Engineer: The target is an antibiotic biosynthesis monooxygenase from the Terrabacteria group: MGFRRAPLNDLYTHGRWVVKEGAQEKLRAAWQEFAEWTSENVPGAIPGQARLLEDLDDPRVFYSFGPWESLEAIAAWRANPGFQERIGRIREVLDSVETHTLRTVVAR

The starting nanobody, numbered sequentially along its chain, is: QVQLVESGGGLVRTGGSLRLSCAASGSSFSLEDMKWYRQAPGLQREWIATISMIGKTEYASSVEGRFTGSRENEETVYLYLNNLEPEDTAVYYCEVFDPFFDKTYWGQGTQVTVSS

This is the structural model for those sequences.
Amino acid sequence: MGFRRAPLNDLYTHGRWVVKEGAQEKLRAAWQEFAEWTSENVPGAIPGQARLLEDLDDPRVFYSFGPWESLEAIAAWRANPGFQERIGRIREVLDSVETHTLRTVVAR
Amino acid sequence: QVQLVESGGGLVRTGGSLRLSCAASGSSFSLEDMKWYRQAPGLQREWIATISMIGKTEYASSVEGRFTGSRENEETVYLYLNNLEPEDTAVYYCEVFDPFFDKTYWGQGTQVTVSS
Repeated sequence: MGFRRAPLNDLYTHGRWVVKEGAQEKLRAAWQEFAEWTSENVPGAIPGQARLLEDLDDPRVFYSFGPWESLEAIAAWRANPGFQERIGRIREVLDSVETHTLRTVVAR
Repeated sequence: QVQLVESGGGLVRTGGSLRLSCAASGSSFSLEDMKWYRQAPGLQREWIATISMIGKTEYASSVEGRFTGSRENEETVYLYLNNLEPEDTAVYYCEVFDPFFDKTYWGQGTQVTVSS
């Protein structure tokens, strides 16, 4: 069925992560553990589709996108003690982070 | 990192109405629950309303039915105060918790005074 498409994700959490000099591998590892924990422990996380992307123009910058079933799921994720534990460890390897909650307005 | 500014307070007669605003700003602010508290002189600060990140509202029993919260966007919420009574006289504060930094932010407050 070439004209049918999977339902599109509506909601994303997004981060722009700036790592301390030389901490790229530490971020990759910590973020992967965080994403695996999220998928296994937070209802409403959409498994297998979270991404951490490196900025090819700036080796200290990474972008993440994670799709979610609902705003309620995002709220529960942020309220989970496991979130605080893991974000705390990730912050140790960052110079800065910006976060956003996004809704799809165009999809193709 | 997050700044909250309340506005819209003032002097109003019993039975009157006001609209309070809370505007969030800052480089790290994202969509979160925003809460309203108030503090009358000599009393503890009391929670009165939550406007969740999804736009759902909850109220303390002391104000339910008279106060209505709404979210304009990710940065701004309102609290509509109706049928005000002298016991509603207080400084009204908004509050947000930032889970990425494990930190609670408060505004400076806006005074509501209800005269007999």

Analyst: The structures and binding effects here are plausible, but all are computed, not measured.

Engineer: What does D102W, in the binder's CDR3, do in the first round?

Analyst: The calculation disfavors it. D102 only grazes target Q84, yet with tryptophan there is no reliable bound pose. A bulky ring may suit this polar edge less well than a small acid.

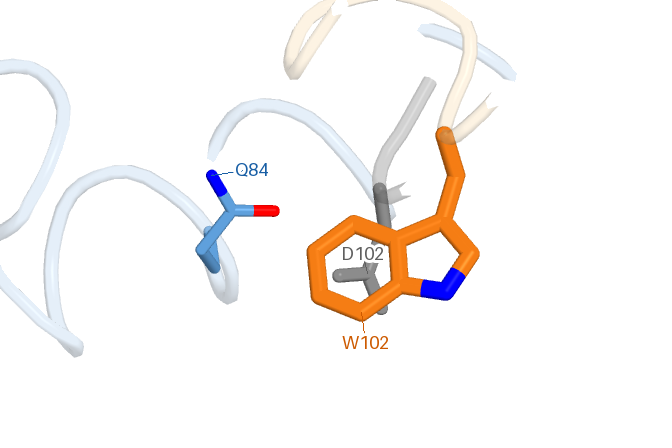
D102W near target Q84, with the old side chain gray, the new one orange and target residues blue. The close-ups each come from a single predicted structure, whose polar contacts are dashed; some don't hold up in repeat predictions, and the text doesn't count them.

Engineer: What about P99Q, in the same loop?

Analyst: It is strongly disfavored. P99 rests against target R78, and its backbone hydrogen-bonds to target Q84. The glutamine variant cannot be placed with confidence, perhaps because proline's rigidity holds CDR3 in shape.

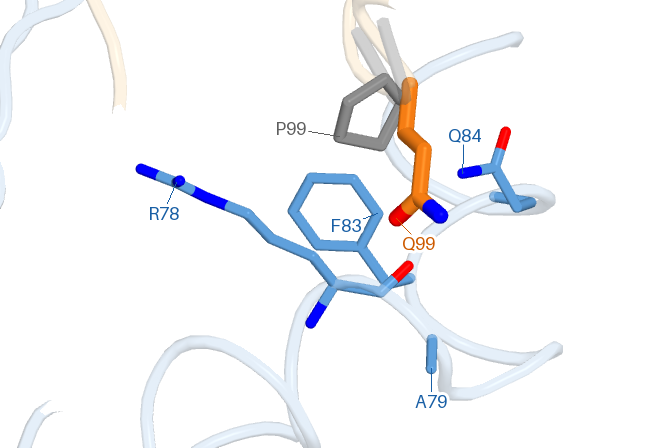
P99Q beside target R78, A79, F83 and Q84.

Engineer: And S30T, in CDR1?

Analyst: The calculation is about indifferent, so the starting design stays. Serine only brushes target R78, T99 and H100, while threonine hydrogen-bonds to the side chain and backbone of target T101. Binder L31 loses its packing on T101, however, which may cancel the gain.

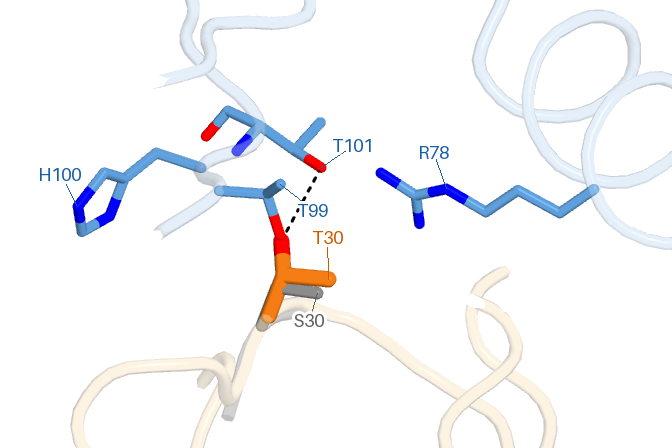
S30T with target R78, T99, H100 and T101.

Engineer: How does F101Y fare in CDR3?

Analyst: It is favored and becomes the best design so far. The ring still lies against target R91 and V97, and the added hydroxyl hydrogen-bonds to V97's backbone, plausibly anchoring the loop to that strand. Binder S30 also gains a bond to the backbone of target T101, and binder F100 reaches target W77.

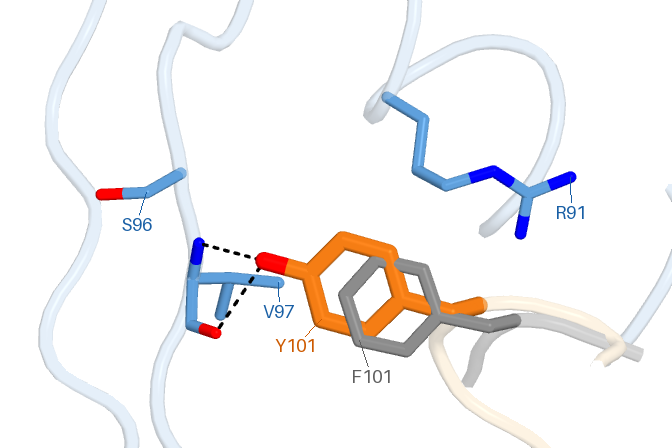
F101Y with target R91, S96 and V97.

Engineer: Building on that, what about S30A with F100I?

Analyst: The pair is strongly disfavored, with no dependable pose. Alanine lacks the hydroxyl for S30's new bond. Isoleucine replaces a ring nestled among target W77, F83, I87 and T99, and may fill that largely hydrophobic pocket poorly. Either edit could be responsible.

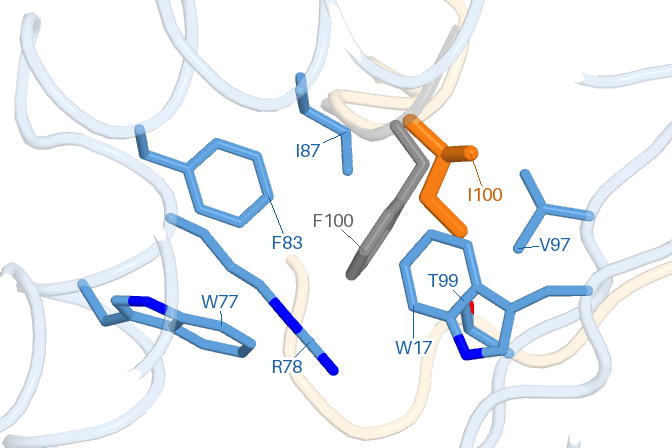
F100I laid onto the earlier pose, among target W17, W77, F83, I87 and T99.

Engineer: And M53Y in CDR2, together with Y101L?

Analyst: The calculation strongly disfavors them and finds no convincing complex. Flexible M53 lies on target I74 and A75, a helical surface where tyrosine might be too bulky. Leucine cannot supply Y101's hydroxyl bond to target V97. This round does not separate the effects.

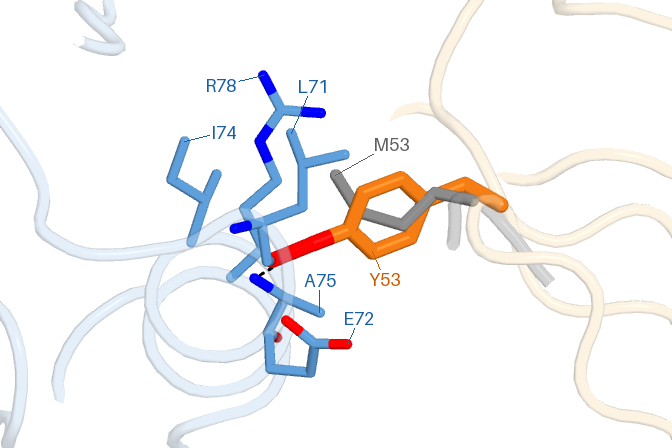
M53Y beside target L71, E72, I74, A75 and R78.

Engineer: What does I54L do, also in CDR2?

Analyst: It is disfavored. Both side chains lean on target L71 and E72, so the local contacts don't explain it. Elsewhere, binder S30 loses its bond to target T101 and binder F100 loses target W77, suggesting that the different branching shifts how the nanobody sits.

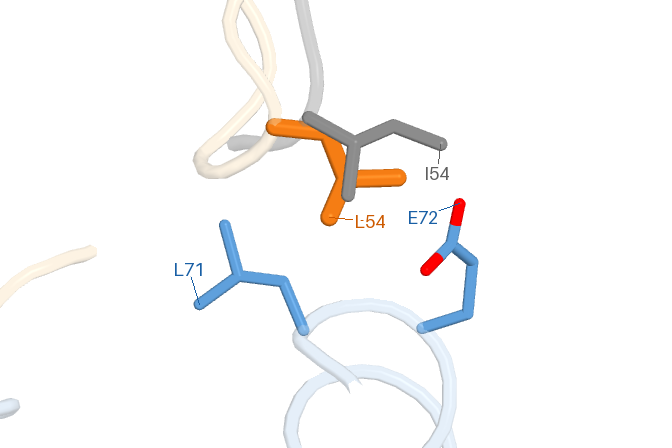
I54L with target L71 and E72.

Engineer: How about S27K, in CDR1?

Analyst: That is heavily disfavored. S27 makes only glancing contact with target E98 and H100, and the lysine variant has no trustworthy pose. Such faint contacts leave the size of the penalty unexplained.

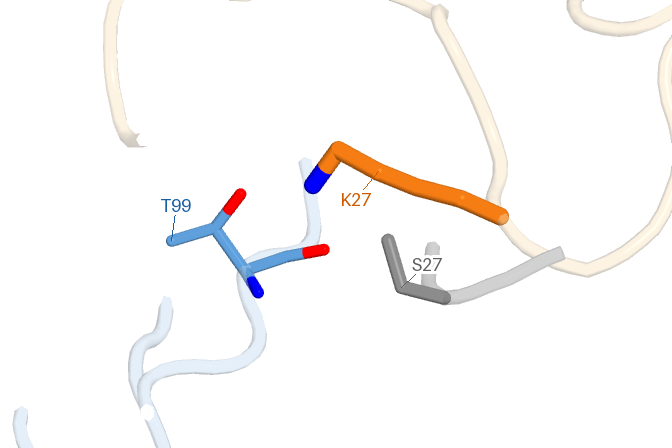
S27K laid onto the earlier pose, near target T99.

Engineer: And S27D combined with F100I?

Analyst: Strongly disfavored as well, again without a settled pose. Losing F100's ring from its pocket is a plausible cause, but the lysine result shows that binder position 27 can be sensitive too, so the blame cannot be assigned.

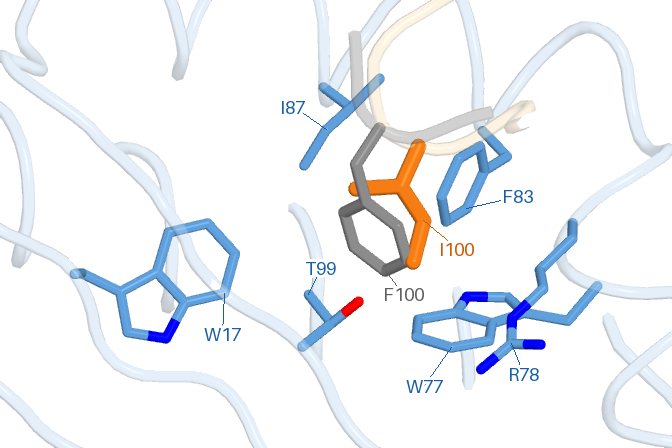
F100I overlaid on the earlier pose, with target W17, W77, F83, I87 and T99.

Engineer: What happens with E32Q in CDR1 plus Y101L?

Analyst: They come out about even, so the F101Y design stays. Binder position 32 only skims target R78 before and after. Leucine keeps the packing on target V97 but loses the hydrogen bond and the R91 contact. Binder F100 gains target W17, while binder P99 loses its bond to target Q84. Tolerance of leucine here casts suspicion on M53Y in the earlier pair.

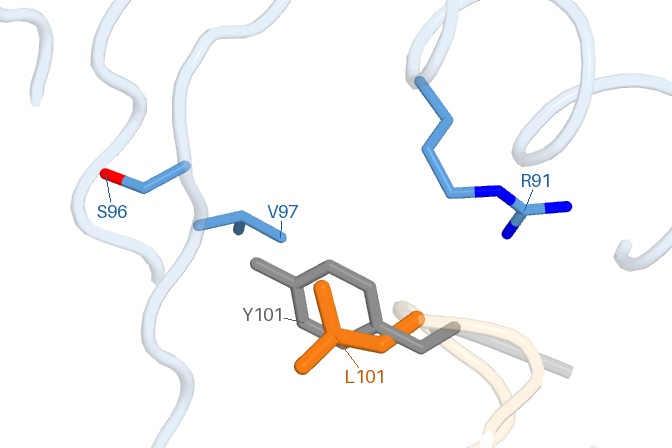
Y101L with target R91, S96 and V97.

Engineer: What about D102Q?

Analyst: The calculation strongly disfavors it. D102 sits just within reach of target Q84 and R91, and glutamine leaves the pose uncertain. The acid may offer a useful attraction to R91, or help shape CDR3.

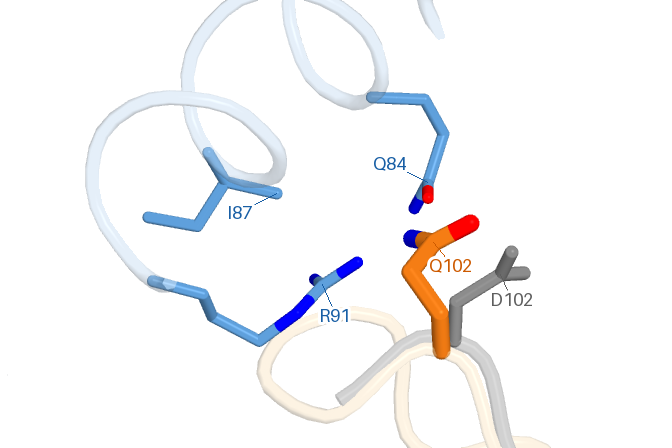
D102Q laid onto the earlier pose, near target Q84, I87 and R91.

Engineer: And S30D?

Analyst: This edit is favored and joins F101Y in the best design so far. Aspartate keeps the bond to target T101's backbone, adds a salt bridge to target R78, hydrogen-bonds to T99 and T101, and nestles against T99 and H100. A short carboxylate seems well matched to this cluster of positive charge and hydroxyls.

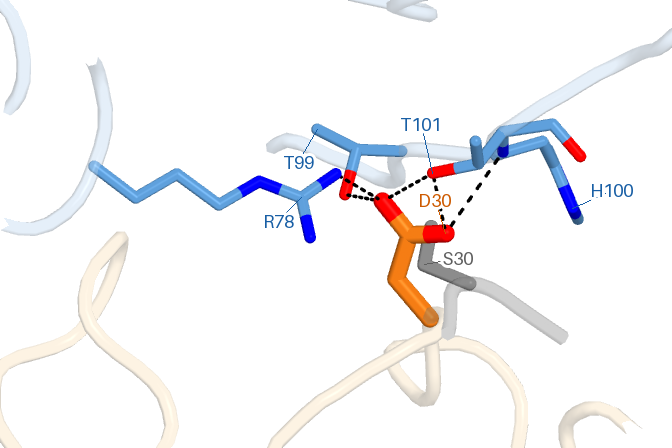
S30D with target R78, T99, H100 and T101.

Engineer: How do L31E, in CDR1, and F100L fare together?

Analyst: They are strongly disfavored, and no clear pose emerges. L31 rests on target T101 and bonds through its backbone to target R78. Glutamate would put another charge beside binder D30, while leucine may underfill F100's pocket. Neither effect is isolated.

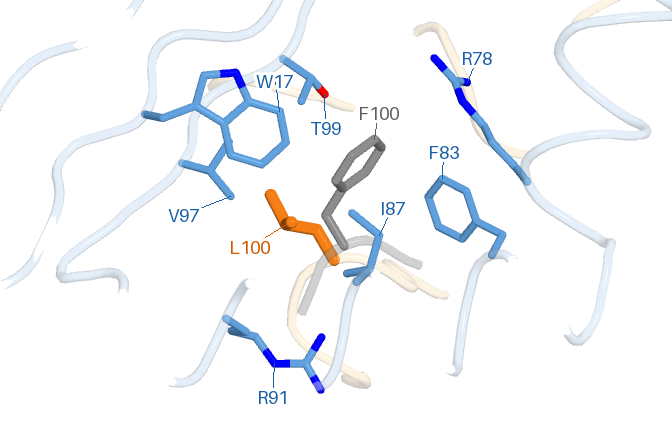
F100L laid onto the earlier pose, among target W17, F83, I87, R91 and T99.

Engineer: What does D102W do now that Y101 and D30 are present?

Analyst: It is heavily disfavored. Aspartate's light contact with target Q84 and R91 gives way to an unresolved pose, so the retained edits do not appear to make tryptophan acceptable.

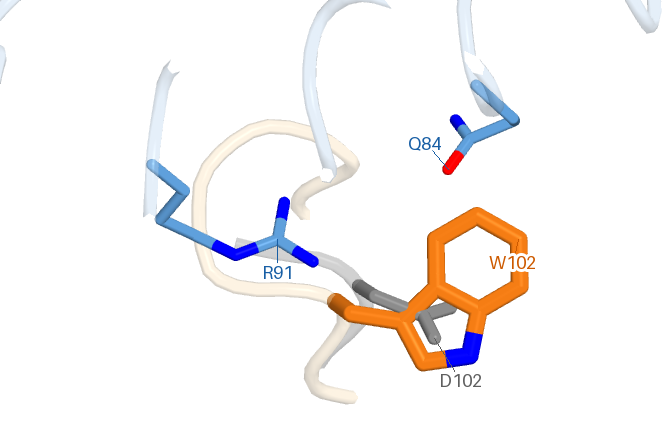
D102W overlaid on the earlier pose, near target Q84 and R91.

Engineer: And S28G with E32Q, both in CDR1?

Analyst: The calculation favors the pair, and both carry forward. S28 has no lasting target contact, whereas glycine's backbone hydrogen-bonds to target E98. E32 forms a salt bridge with target R78 in the preceding design, and Q32 gives it up. Glycine may let the loop approach the strand while binder D30 satisfies R78, but neither edit earns the credit alone.

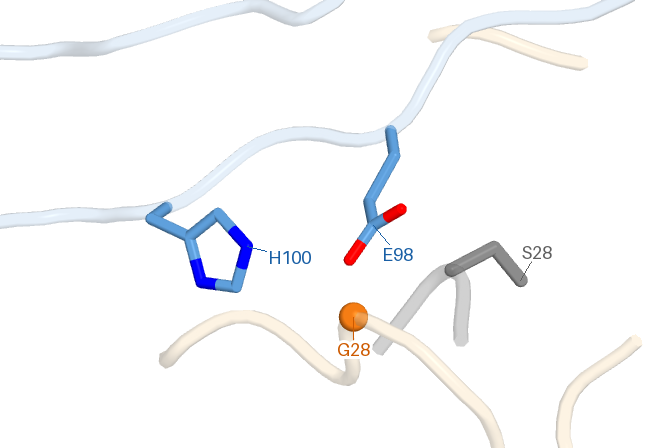
S28G with target E98 and H100.

Engineer: What about D30A with F100I?

Analyst: That combination is strongly disfavored and yields no credible pose. It removes both the carboxylate that engages target R78, T99 and T101 and the ring in the hydrophobic pocket. Either loss could matter.

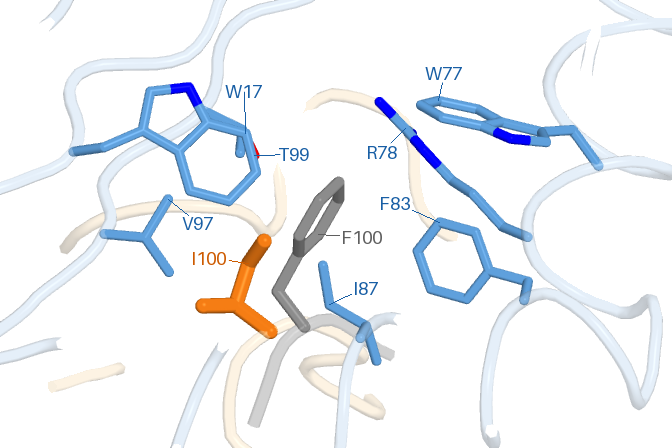
F100I placed on the earlier pose, among target W17, W77, R78, F83, I87 and T99.

Engineer: How does Y101N fare?

Analyst: It is favored and is kept. Asparagine gives up tyrosine's packing on target V97 but preserves the bond to its backbone. Binder P99 leaves target R78 and Q84 and makes a backbone hydrogen bond to target R91, which binder D102 now presses against. The smaller side chain may let CDR3 settle toward R91.

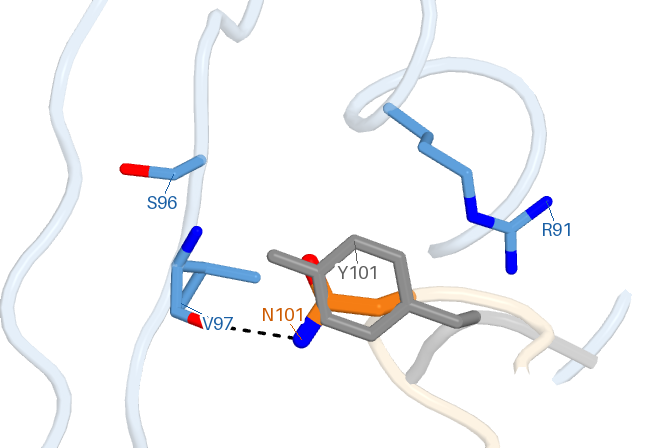
Y101N with target R91, S96 and V97.

Engineer: And D102W on this background?

Analyst: The calculation strongly disfavors it. D102 now rests against target R91, and with tryptophan the complex cannot be modelled reliably. As with glutamine, a longer, uncharged side chain seems a poor substitute.

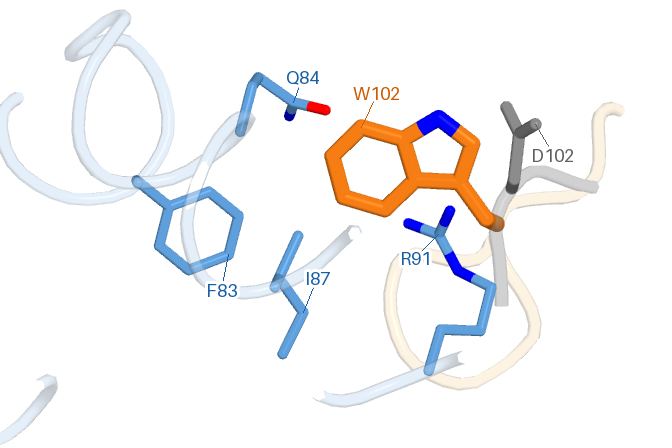
D102W laid onto the earlier pose, with target F83, Q84, I87 and R91.

Engineer: Which design is best overall?

Analyst: The one carrying S28G, S30D, E32Q and F101N, the last reached through tyrosine. It is strongly favored over the start, and its interface is confidently predicted.

Its sequence is: QVQLVESGGGLVRTGGSLRLSCAASGSGFDLQDMKWYRQAPGLQREWIATISMIGKTEYASSVEGRFTGSRENEETVYLYLNNLEPEDTAVYYCEVFDPFNDKTYWGQGTQVTVSS

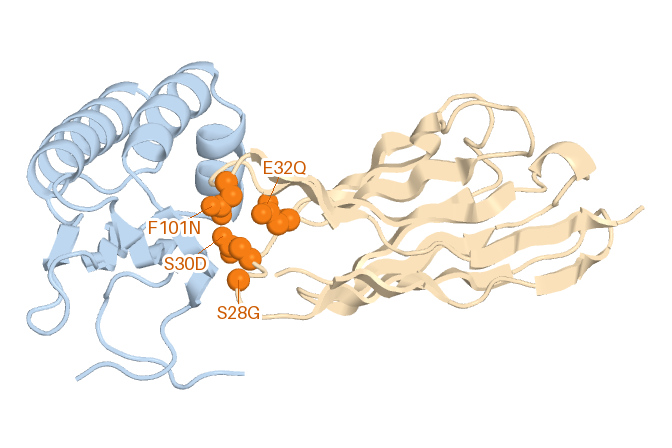
The whole final complex, with the target pale blue, the binder pale orange and side chains that differ from the start as orange spheres.

Engineer: What does this target want from a binder?

Analyst: The predictions favor a hydrophobic anchor flanked by short polar side chains. In CDR3, F100 sits among target W17, W77, F83, I87 and T99, with proline before it and aspartate at 102 against target R91. Position 101 needs no ring, and does best as an asparagine bonding to target V97's backbone.

In CDR1, they favor aspartate at 30, facing target R78, T99 and T101, and G28 with Q32 as a pair, while L31 rests on target L71 and T101. In CDR2, nonpolar M53 and I54 cover the target helix from L71 to A75.

The edits to avoid are P99Q, S27K, I54L, and tryptophan or glutamine at 102. Every variant replacing F100 is strongly disfavored, as are those carrying M53Y or L31E, though these warnings rest only on paired edits.